User: The target is a YlxR domain-containing protein from Eubacteriaceae.

Target sequence: MKKTPLRTCIVCREKKEKRKLIRIVRDKENQTVFFDKTGKANGRGAYICGSDKCIEALGNVKMINNILNVNVKKEDMENVKEDIKKYLKEEVLN

Starting nanobody, numbered sequentially along the chain: QVQLVESGGGLVQAGGSLRLSCAASGRTDSIYEMGWFRQAQGKEREFVATILVLLGLTYYTNSVKGRFTISRDDATNTVYLQMNSLKPEDTAIYYCAAALPGNLADSPPDEEFKYWGQGTQVTVSS

This is the structural model for those sequences.
Amino acid sequence: MKKTPLRTCIVCREKKEKRKLIRIVRDKENQTVFFDKTGKANGRGAYICGSDKCIEALGNVKMINNILNVNVKKEDMENVKEDIKKYLKEEVLN
Amino acid sequence: QVQLVESGGGLVQAGGSLRLSCAASGRTDSIYEMGWFRQAQGKEREFVATILVLLGLTYYTNSVKGRFTISRDDATNTVYLQMNSLKPEDTAIYYCAAALPGNLADSPPDEEFKYWGQGTQVTVSS
Repeated sequence: MKKTPLRTCIVCREKKEKRKLIRIVRDKENQTVFFDKTGKANGRGAYICGSDKCIEALGNVKMINNILNVNVKKEDMENVKEDIKKYLKEEVLN
Repeated sequence: QVQLVESGGGLVQAGGSLRLSCAASGRTDSIYEMGWFRQAQGKEREFVATILVLLGLTYYTNSVKGRFTISRDDATNTVYLQMNSLKPEDTAIYYCAAALPGNLADSPPDEEFKYWGQGTQVTVSS
């Protein structure tokens, strides 16, 4: 029996299989953050639930910079939130 | 290097109230989350309440919702647990705990809180 690792959502603190969570990842060379669709991107990452509450919390740049050790701006995180929302809408419609 | 010191424990009658305090010192500027756990004799340590420092969001175990309130004073790096309507089953050693952001990034869940206080006894008599 194969067991999938659990991870904790940084907002709601629920523990779920990591493949059921959304991963955001730091790009250390460019000091940016992006939505990791595959879960395989290299770098320091964090996990969140796909709920509206948890996605909106990504706008707290101080939290993101603290967790991922980066220095992103609010605009950067708004772009990440939009990428995630677009992905989730596409998944629901399919 | 974060030190946590609890205070406010003691003996109280059922239905009474206590307020626990936890003062954090050392390298406190990077604390992500603080909270309270408790361990009754012969039982595993259990989550009671936590607060996210930057977001201000609070979380409670079901058995204490509506009776316990966690709060934080940012100026003093102190977290409080106001315990109202205490019951004998609330009797336990209460531990303050703190998590840093590195504990959450790609970390498995069982190592989320790295720093712990010495504990303070709360005894609720019937």

All structures and binding effects here are computed predictions, not measurements.

What does the first step, L54->F + P101->A, do to the nanobody?

Advisor: It is predicted to improve binding greatly, and becomes the running best. In CDR2, L54 rests against the target's helical K62 and M63. F54 keeps those contacts, reaches target N66 and adds a backbone hydrogen bond to target N60. In CDR3, A101 meets target N66 and I67 just as proline does. The broader ring plausibly covers more of the helix, though the two substitutions are not separated.

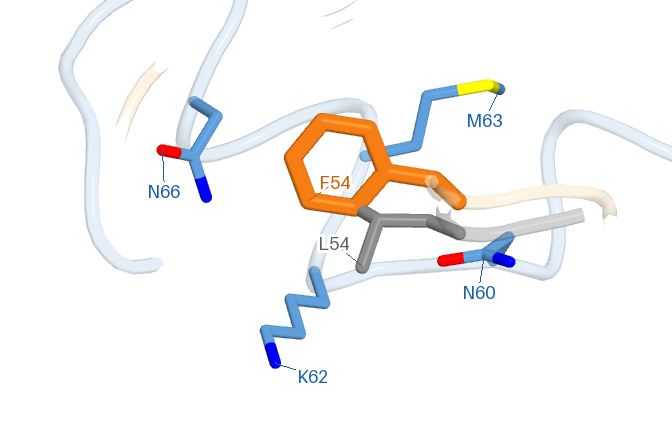
L54->F beside target N60, K62, M63 and N66, with the old side chain gray, the new one orange and target residues blue. Each close-up shows one of several predicted models, with close polar atoms joined by dashes; the text counts only contacts that most of the models share.

User: Building on that, what about Y32->F + E33->Y + S107->Q?

Advisor: Predicted affinity increases, so all three carry forward. In CDR1, F32 stays against the target's I10, M63 and I67 but gives up tyrosine's hydrogen bond to the I10 backbone. Y33 now supplies that bond, and lies against target R13 in place of glutamate's salt bridge. Position 107 in CDR3 only grazes target R7 either way. The aromatic pair may divide the work well, one covering nonpolar surface and the other bonding to the loop.

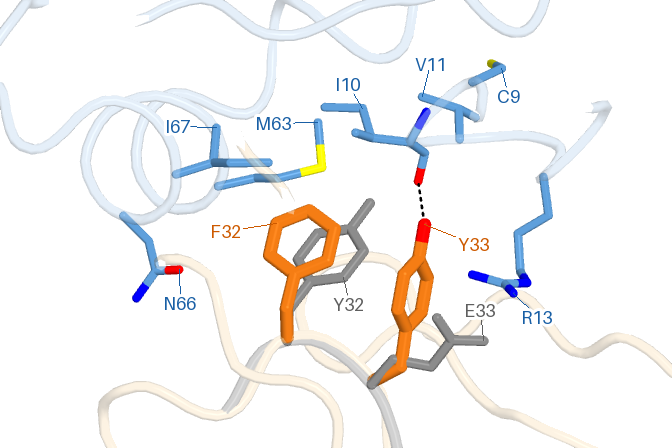
Y32->F and E33->Y near target I10, R13, M63 and I67.

User: How does F54->L + P108->V compare?

Advisor: It comes out behind in the prediction. L54 retains the target's K62 and M63 but loses N66 and the backbone bond to N60, while binder D29 also loses its bond to target N66. CDR3 position 108 remains peripheral, near target L6 and R7. New contacts, including a salt bridge from binder D110 to target K15, do not compensate. Together with the first step, this suggests that phenylalanine suits position 54.

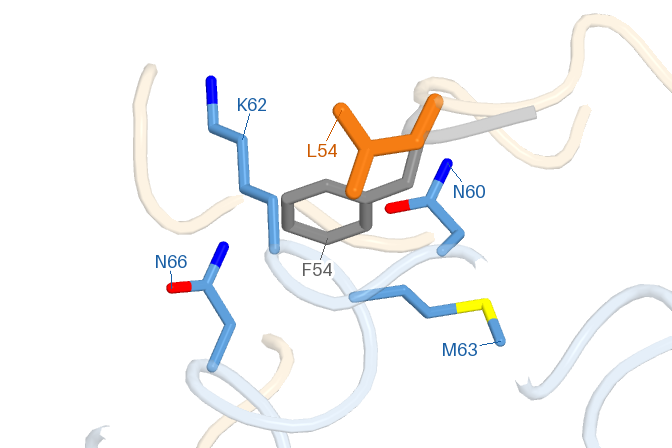
F54->L beside target N60, K62, M63 and N66.

User: What happens with D29->E + Y33->R + G102->A?

Advisor: Predicted affinity decreases sharply, and the nanobody cannot be placed reliably, so there are no new contacts to read. In the running best, D29 in CDR1 makes a backbone hydrogen bond to target N66, Y33 engages target I10 and R13, and G102 in CDR3 skims target R44. Arginine at 33 would put a positive charge beside R13, a plausible source of trouble, although the other substitutions may contribute.

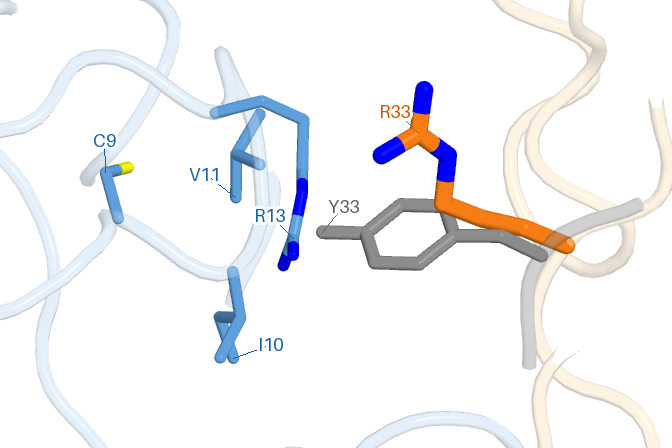
Y33->R near target C9, I10, V11 and R13.

User: And L57->H + Y59->S + P109->S?

Advisor: These are predicted to impair binding severely, leaving no dependable model of the complex. In CDR2, L57 only brushes target V11, but Y59 covers the target's V11, C12 and R13 and hydrogen-bonds to the V11 backbone. P109 in CDR3 sits against target L6 and K15. Serine is probably too short to do tyrosine's job, and replacing proline may also loosen CDR3.

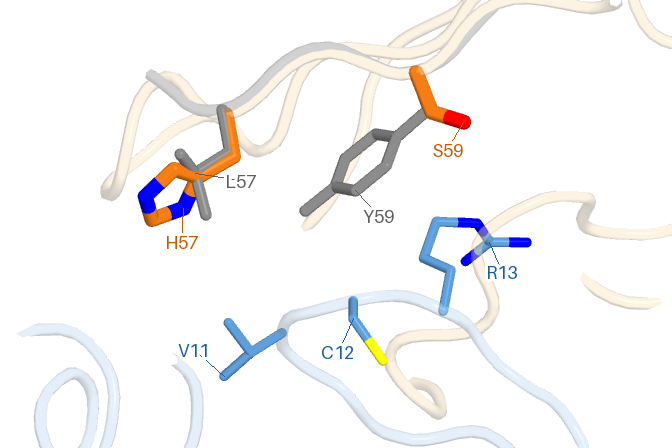
Y59->S and L57->H, laid onto the earlier design's pose, near target V11, C12 and R13.

User: What does F32->A + L55->N do?

Advisor: It falls far behind in the prediction, with no trustworthy binding arrangement. The running best sets F32 against target I10, M63 and I67, and L55 in CDR2 against target N60 and M63. Alanine removes the ring and asparagine makes its position polar, so the pair probably strips much of the nonpolar cover from M63.

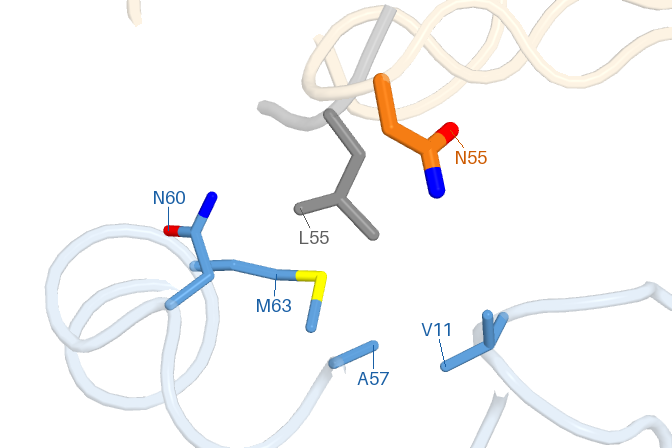
L55->N near target V11, A57, N60 and M63.

User: How about G102->S + A105->V + P108->D, all in CDR3?

Advisor: Predicted affinity is essentially unchanged, and the running best stays. A105 touches target R44, whereas the larger V105 also reaches target G45 and I67. Binder L104 settles against I67 too, though binder L52 loses target V11. Positions 102 and 108 remain marginal, near target R44 and target L6 and R7 respectively. The contacts do not explain why the added coverage brings no net gain.

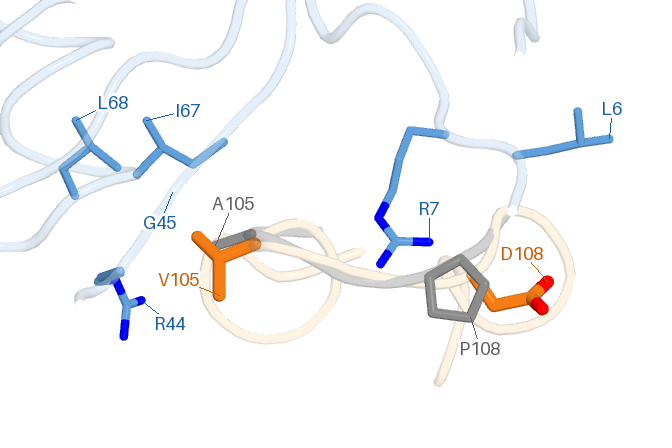
A105->V and P108->D near target L6, R7, R44, G45 and I67.

User: What is the effect of S30->T + Y33->Q?

Advisor: The pair is predicted to impair binding. Position 30 in CDR1 hardly meets target N66 with either residue. Q33 hydrogen-bonds to target R13 but lacks tyrosine's ring and its bond to the target's I10 backbone. Other contacts shift as well: binder F32 and L52 gain R13, while binder Y59 loses it. A polar partner for R13 seems a poor substitute for the combination that tyrosine offers.

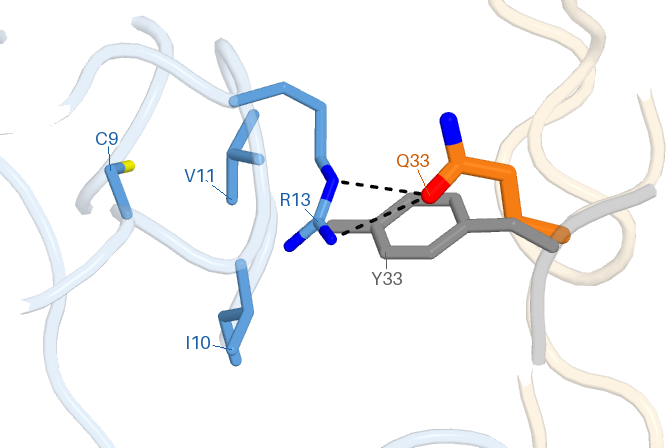
Y33->Q near target C9, I10, V11 and R13.

User: What about L52->W + L57->I + Y59->L in CDR2?

Advisor: Predicted affinity decreases greatly, and the complex is too uncertain to interpret. In the running best, L52 touches both V11 and M63 of the target, a spot where tryptophan may be too bulky. Leucine at 59 has no hydroxyl to bond with the V11 backbone. The change at the lightly engaged position 57 looks milder, but none of the three is isolated.

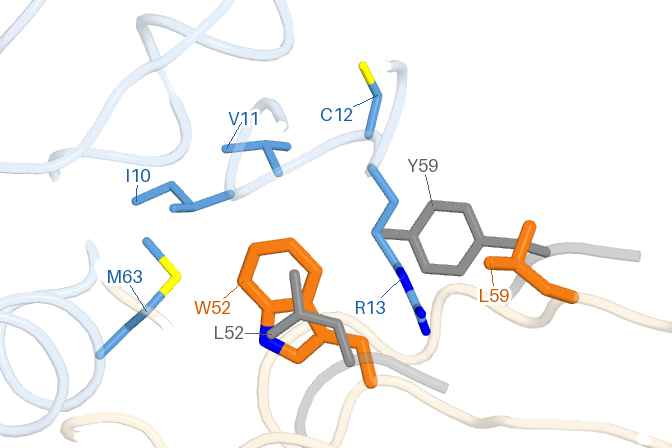
L52->W and Y59->L near target I10, V11, C12, R13 and M63.

User: How does L104->P + A105->Y fare?

Advisor: It comes out well behind, by a large margin, and the prediction finds no convincing placement. Beforehand, L104 just reaches target I67 and A105 lies against target R44. Proline restricts the backbone and tyrosine needs much more room than alanine. Either could disturb the neighboring binder D106, which bonds to the target's R23 and G45.

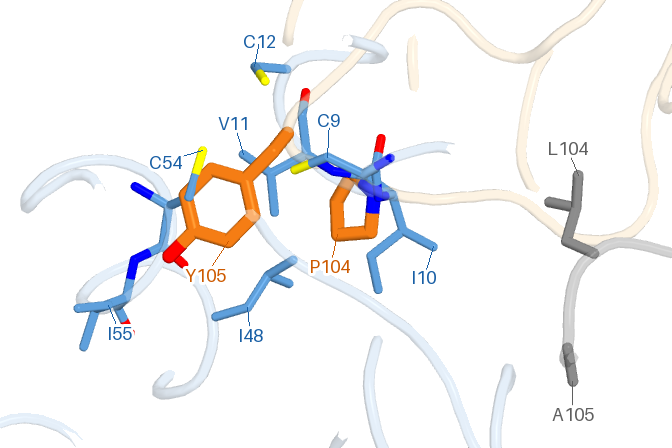
A105->Y and L104->P, laid onto the earlier design's pose, near target C9, I10, V11 and C12.

User: And F32->L + D106->W?

Advisor: Binding is predicted to be much impaired. D106 forms a salt bridge with target R23 and hydrogen bonds involving the backbone at target G45 and R7. W106 loses all of these and merely grazes target L6. L32 keeps target I67 but no longer meets I10 or M63. A bulky neutral ring is probably ill suited to the aspartate's polar site, although the nonpolar patch loses cover at the same time.

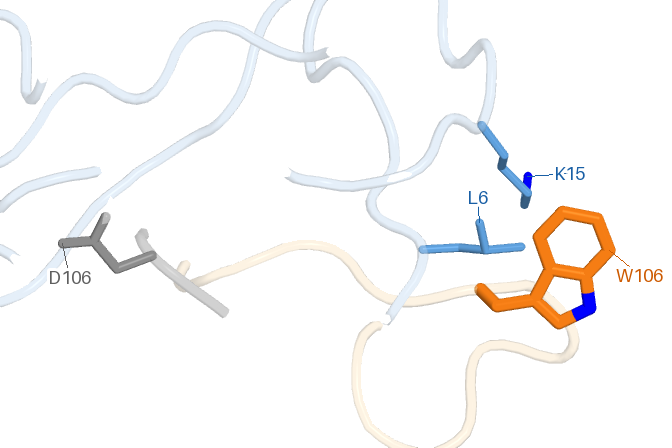
D106->W, with the old binder laid onto the new pose, near target L6 and K15.

User: What follows from D29->N + A105->P + P109->T?

Advisor: A steep decrease in predicted affinity, without a credible pose. The original residues meet target N66, target R44, and target L6 and K15 respectively. Asparagine could in principle keep a backbone bond at 29, so adding one proline to CDR3 and removing another is the likelier cause, perhaps by reshaping the loop around binder D106.

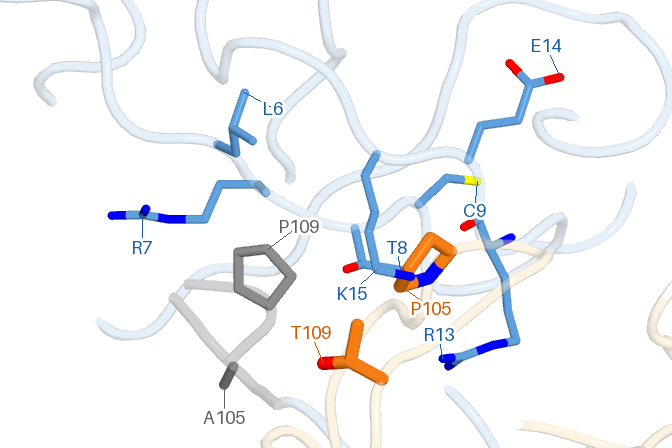
P109->T and A105->P, laid onto the earlier design's pose, near target L6, R7, T8 and K15.

User: What does L104->E + P109->M do?

Advisor: This variant comes out behind in the prediction. Neither new residue keeps a consistent hold on the target, so the light touch on target I67 and the contacts with target L6 and K15 disappear. Binder A105 also loses target R44, and binder D106 loses its salt bridge to target R23. Losses beyond the substituted positions suggest that CDR3 sits less well as a whole.

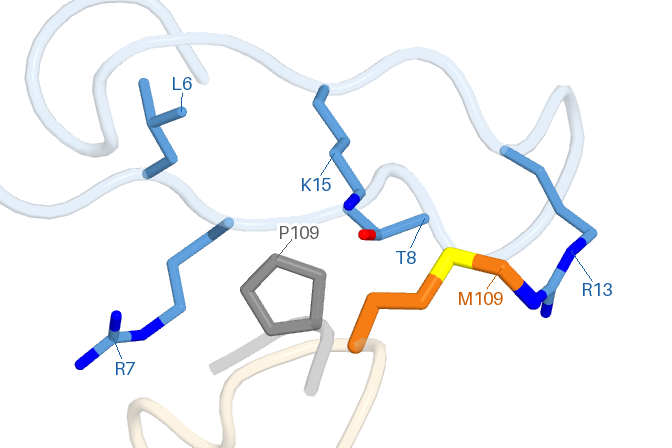
P109->M near target L6, R7, T8, R13 and K15.

User: How about S30->V + L52->D + D106->E?

Advisor: Predicted affinity decreases drastically, and no reliable complex emerges. S30 has little contact to lose, but aspartate at 52 would put a charge where leucine meets the target's nonpolar V11 and M63. Glutamate at 106 keeps the negative charge, yet its extra length may not fit the bonding to target R23 and G45. Either is a plausible cause.

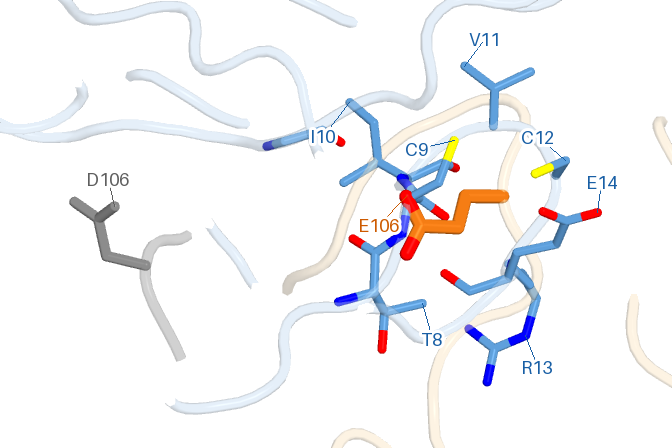
D106->E, laid onto the earlier design's pose, near target T8, C9, I10 and Y47.

User: What happens with F32->Q + L57->M?

Advisor: They are predicted to impair binding heavily, and the nanobody's placement becomes uncertain. Glutamine puts a polar amide where F32 covers target I10, M63 and I67, while methionine replaces a leucine that scarcely meets target V11. Position 32 is the stronger suspect, since the variants with alanine or leucine there also lose the ring and fall far behind, though each carries another substitution.

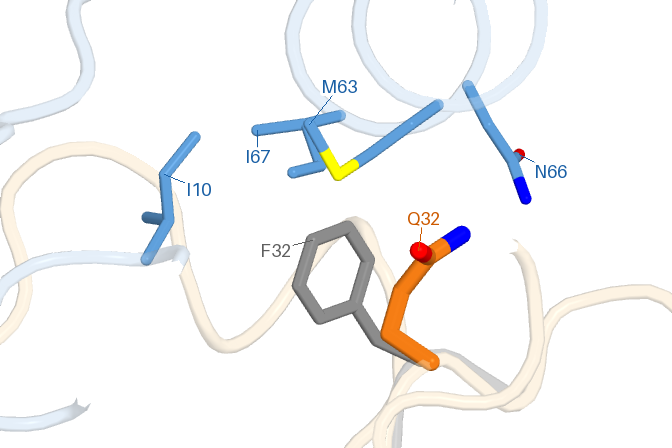
F32->Q near target I10, M63, N66 and I67.

User: And A101->P + A105->V?

Advisor: This pair comes out ahead in the prediction and becomes the running best. The restored P101 meets target N66 and I67, as alanine does. V105 extends from target R44 to G45 and I67, and binder L104 closes onto I67, while binder L52 loses target V11. Valine makes the same contacts in the step with S102 and D108, without a gain. Proline may stiffen the loop helpfully, or those other substitutions may have offset a benefit from valine.

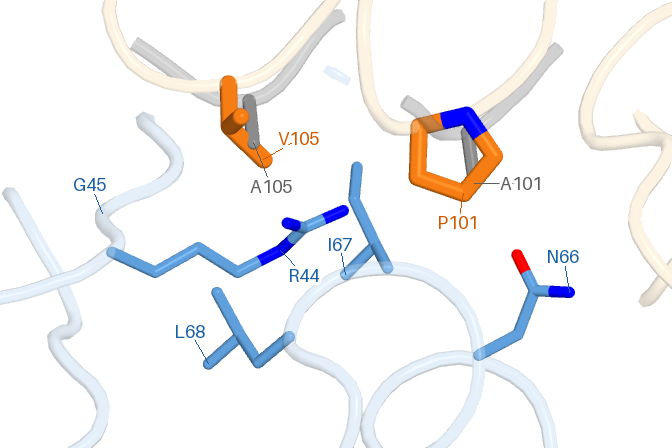
A105->V and A101->P near target R44, G45, N66 and I67.

User: Which design is best overall?

Advisor: The one from that step, which is predicted to bind far better than the start. It carries Y32->F + E33->Y + L54->F + A105->V + S107->Q, with position 101 back to proline.

Final sequence: QVQLVESGGGLVQAGGSLRLSCAASGRTDSIFYMGWFRQAQGKEREFVATILVFLGLTYYTNSVKGRFTISRDDATNTVYLQMNSLKPEDTAIYYCAAALPGNLVDQPPDEEFKYWGQGTQVTVSS

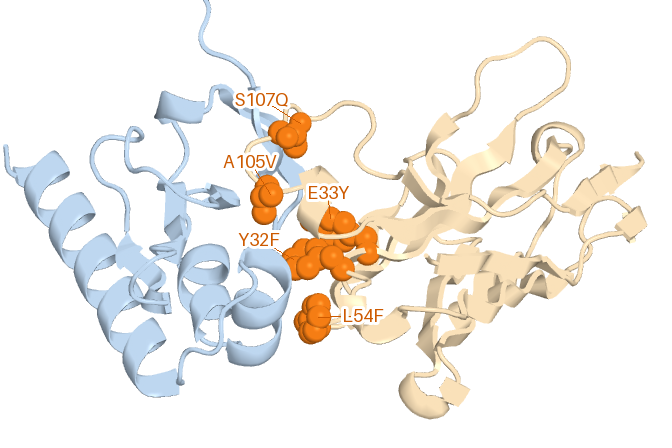
The whole final complex, with the target pale blue, the binder pale orange and side chains that differ from the start as orange spheres.

User: What does this target want from a binder?

Advisor: The predictions favor nonpolar cover over the target's I10 and helical M63 and I67. The binder provides it with phenylalanine at 32 and 54, leucine at 52, 55 and 104, proline at 101 and a compact valine at 105.

Along the target's I10 to R13 stretch, they favor tyrosines at binder 33 and 59, which combine ring contact with hydrogen bonds to the backbone. In CDR3, they favor aspartate at 106 for target R23 and G45, and proline at 109 against target L6 and K15. Binder E112, never varied, pairs with target R13 and T8.

They disfavor small or polar replacements for the aromatic residues, positive charge beside target R13, charge or bulk at binder 52, replacing D106 or P109, and proline at 104 or 105. Because every step combines substitutions, these preferences are inferences from the overall pattern.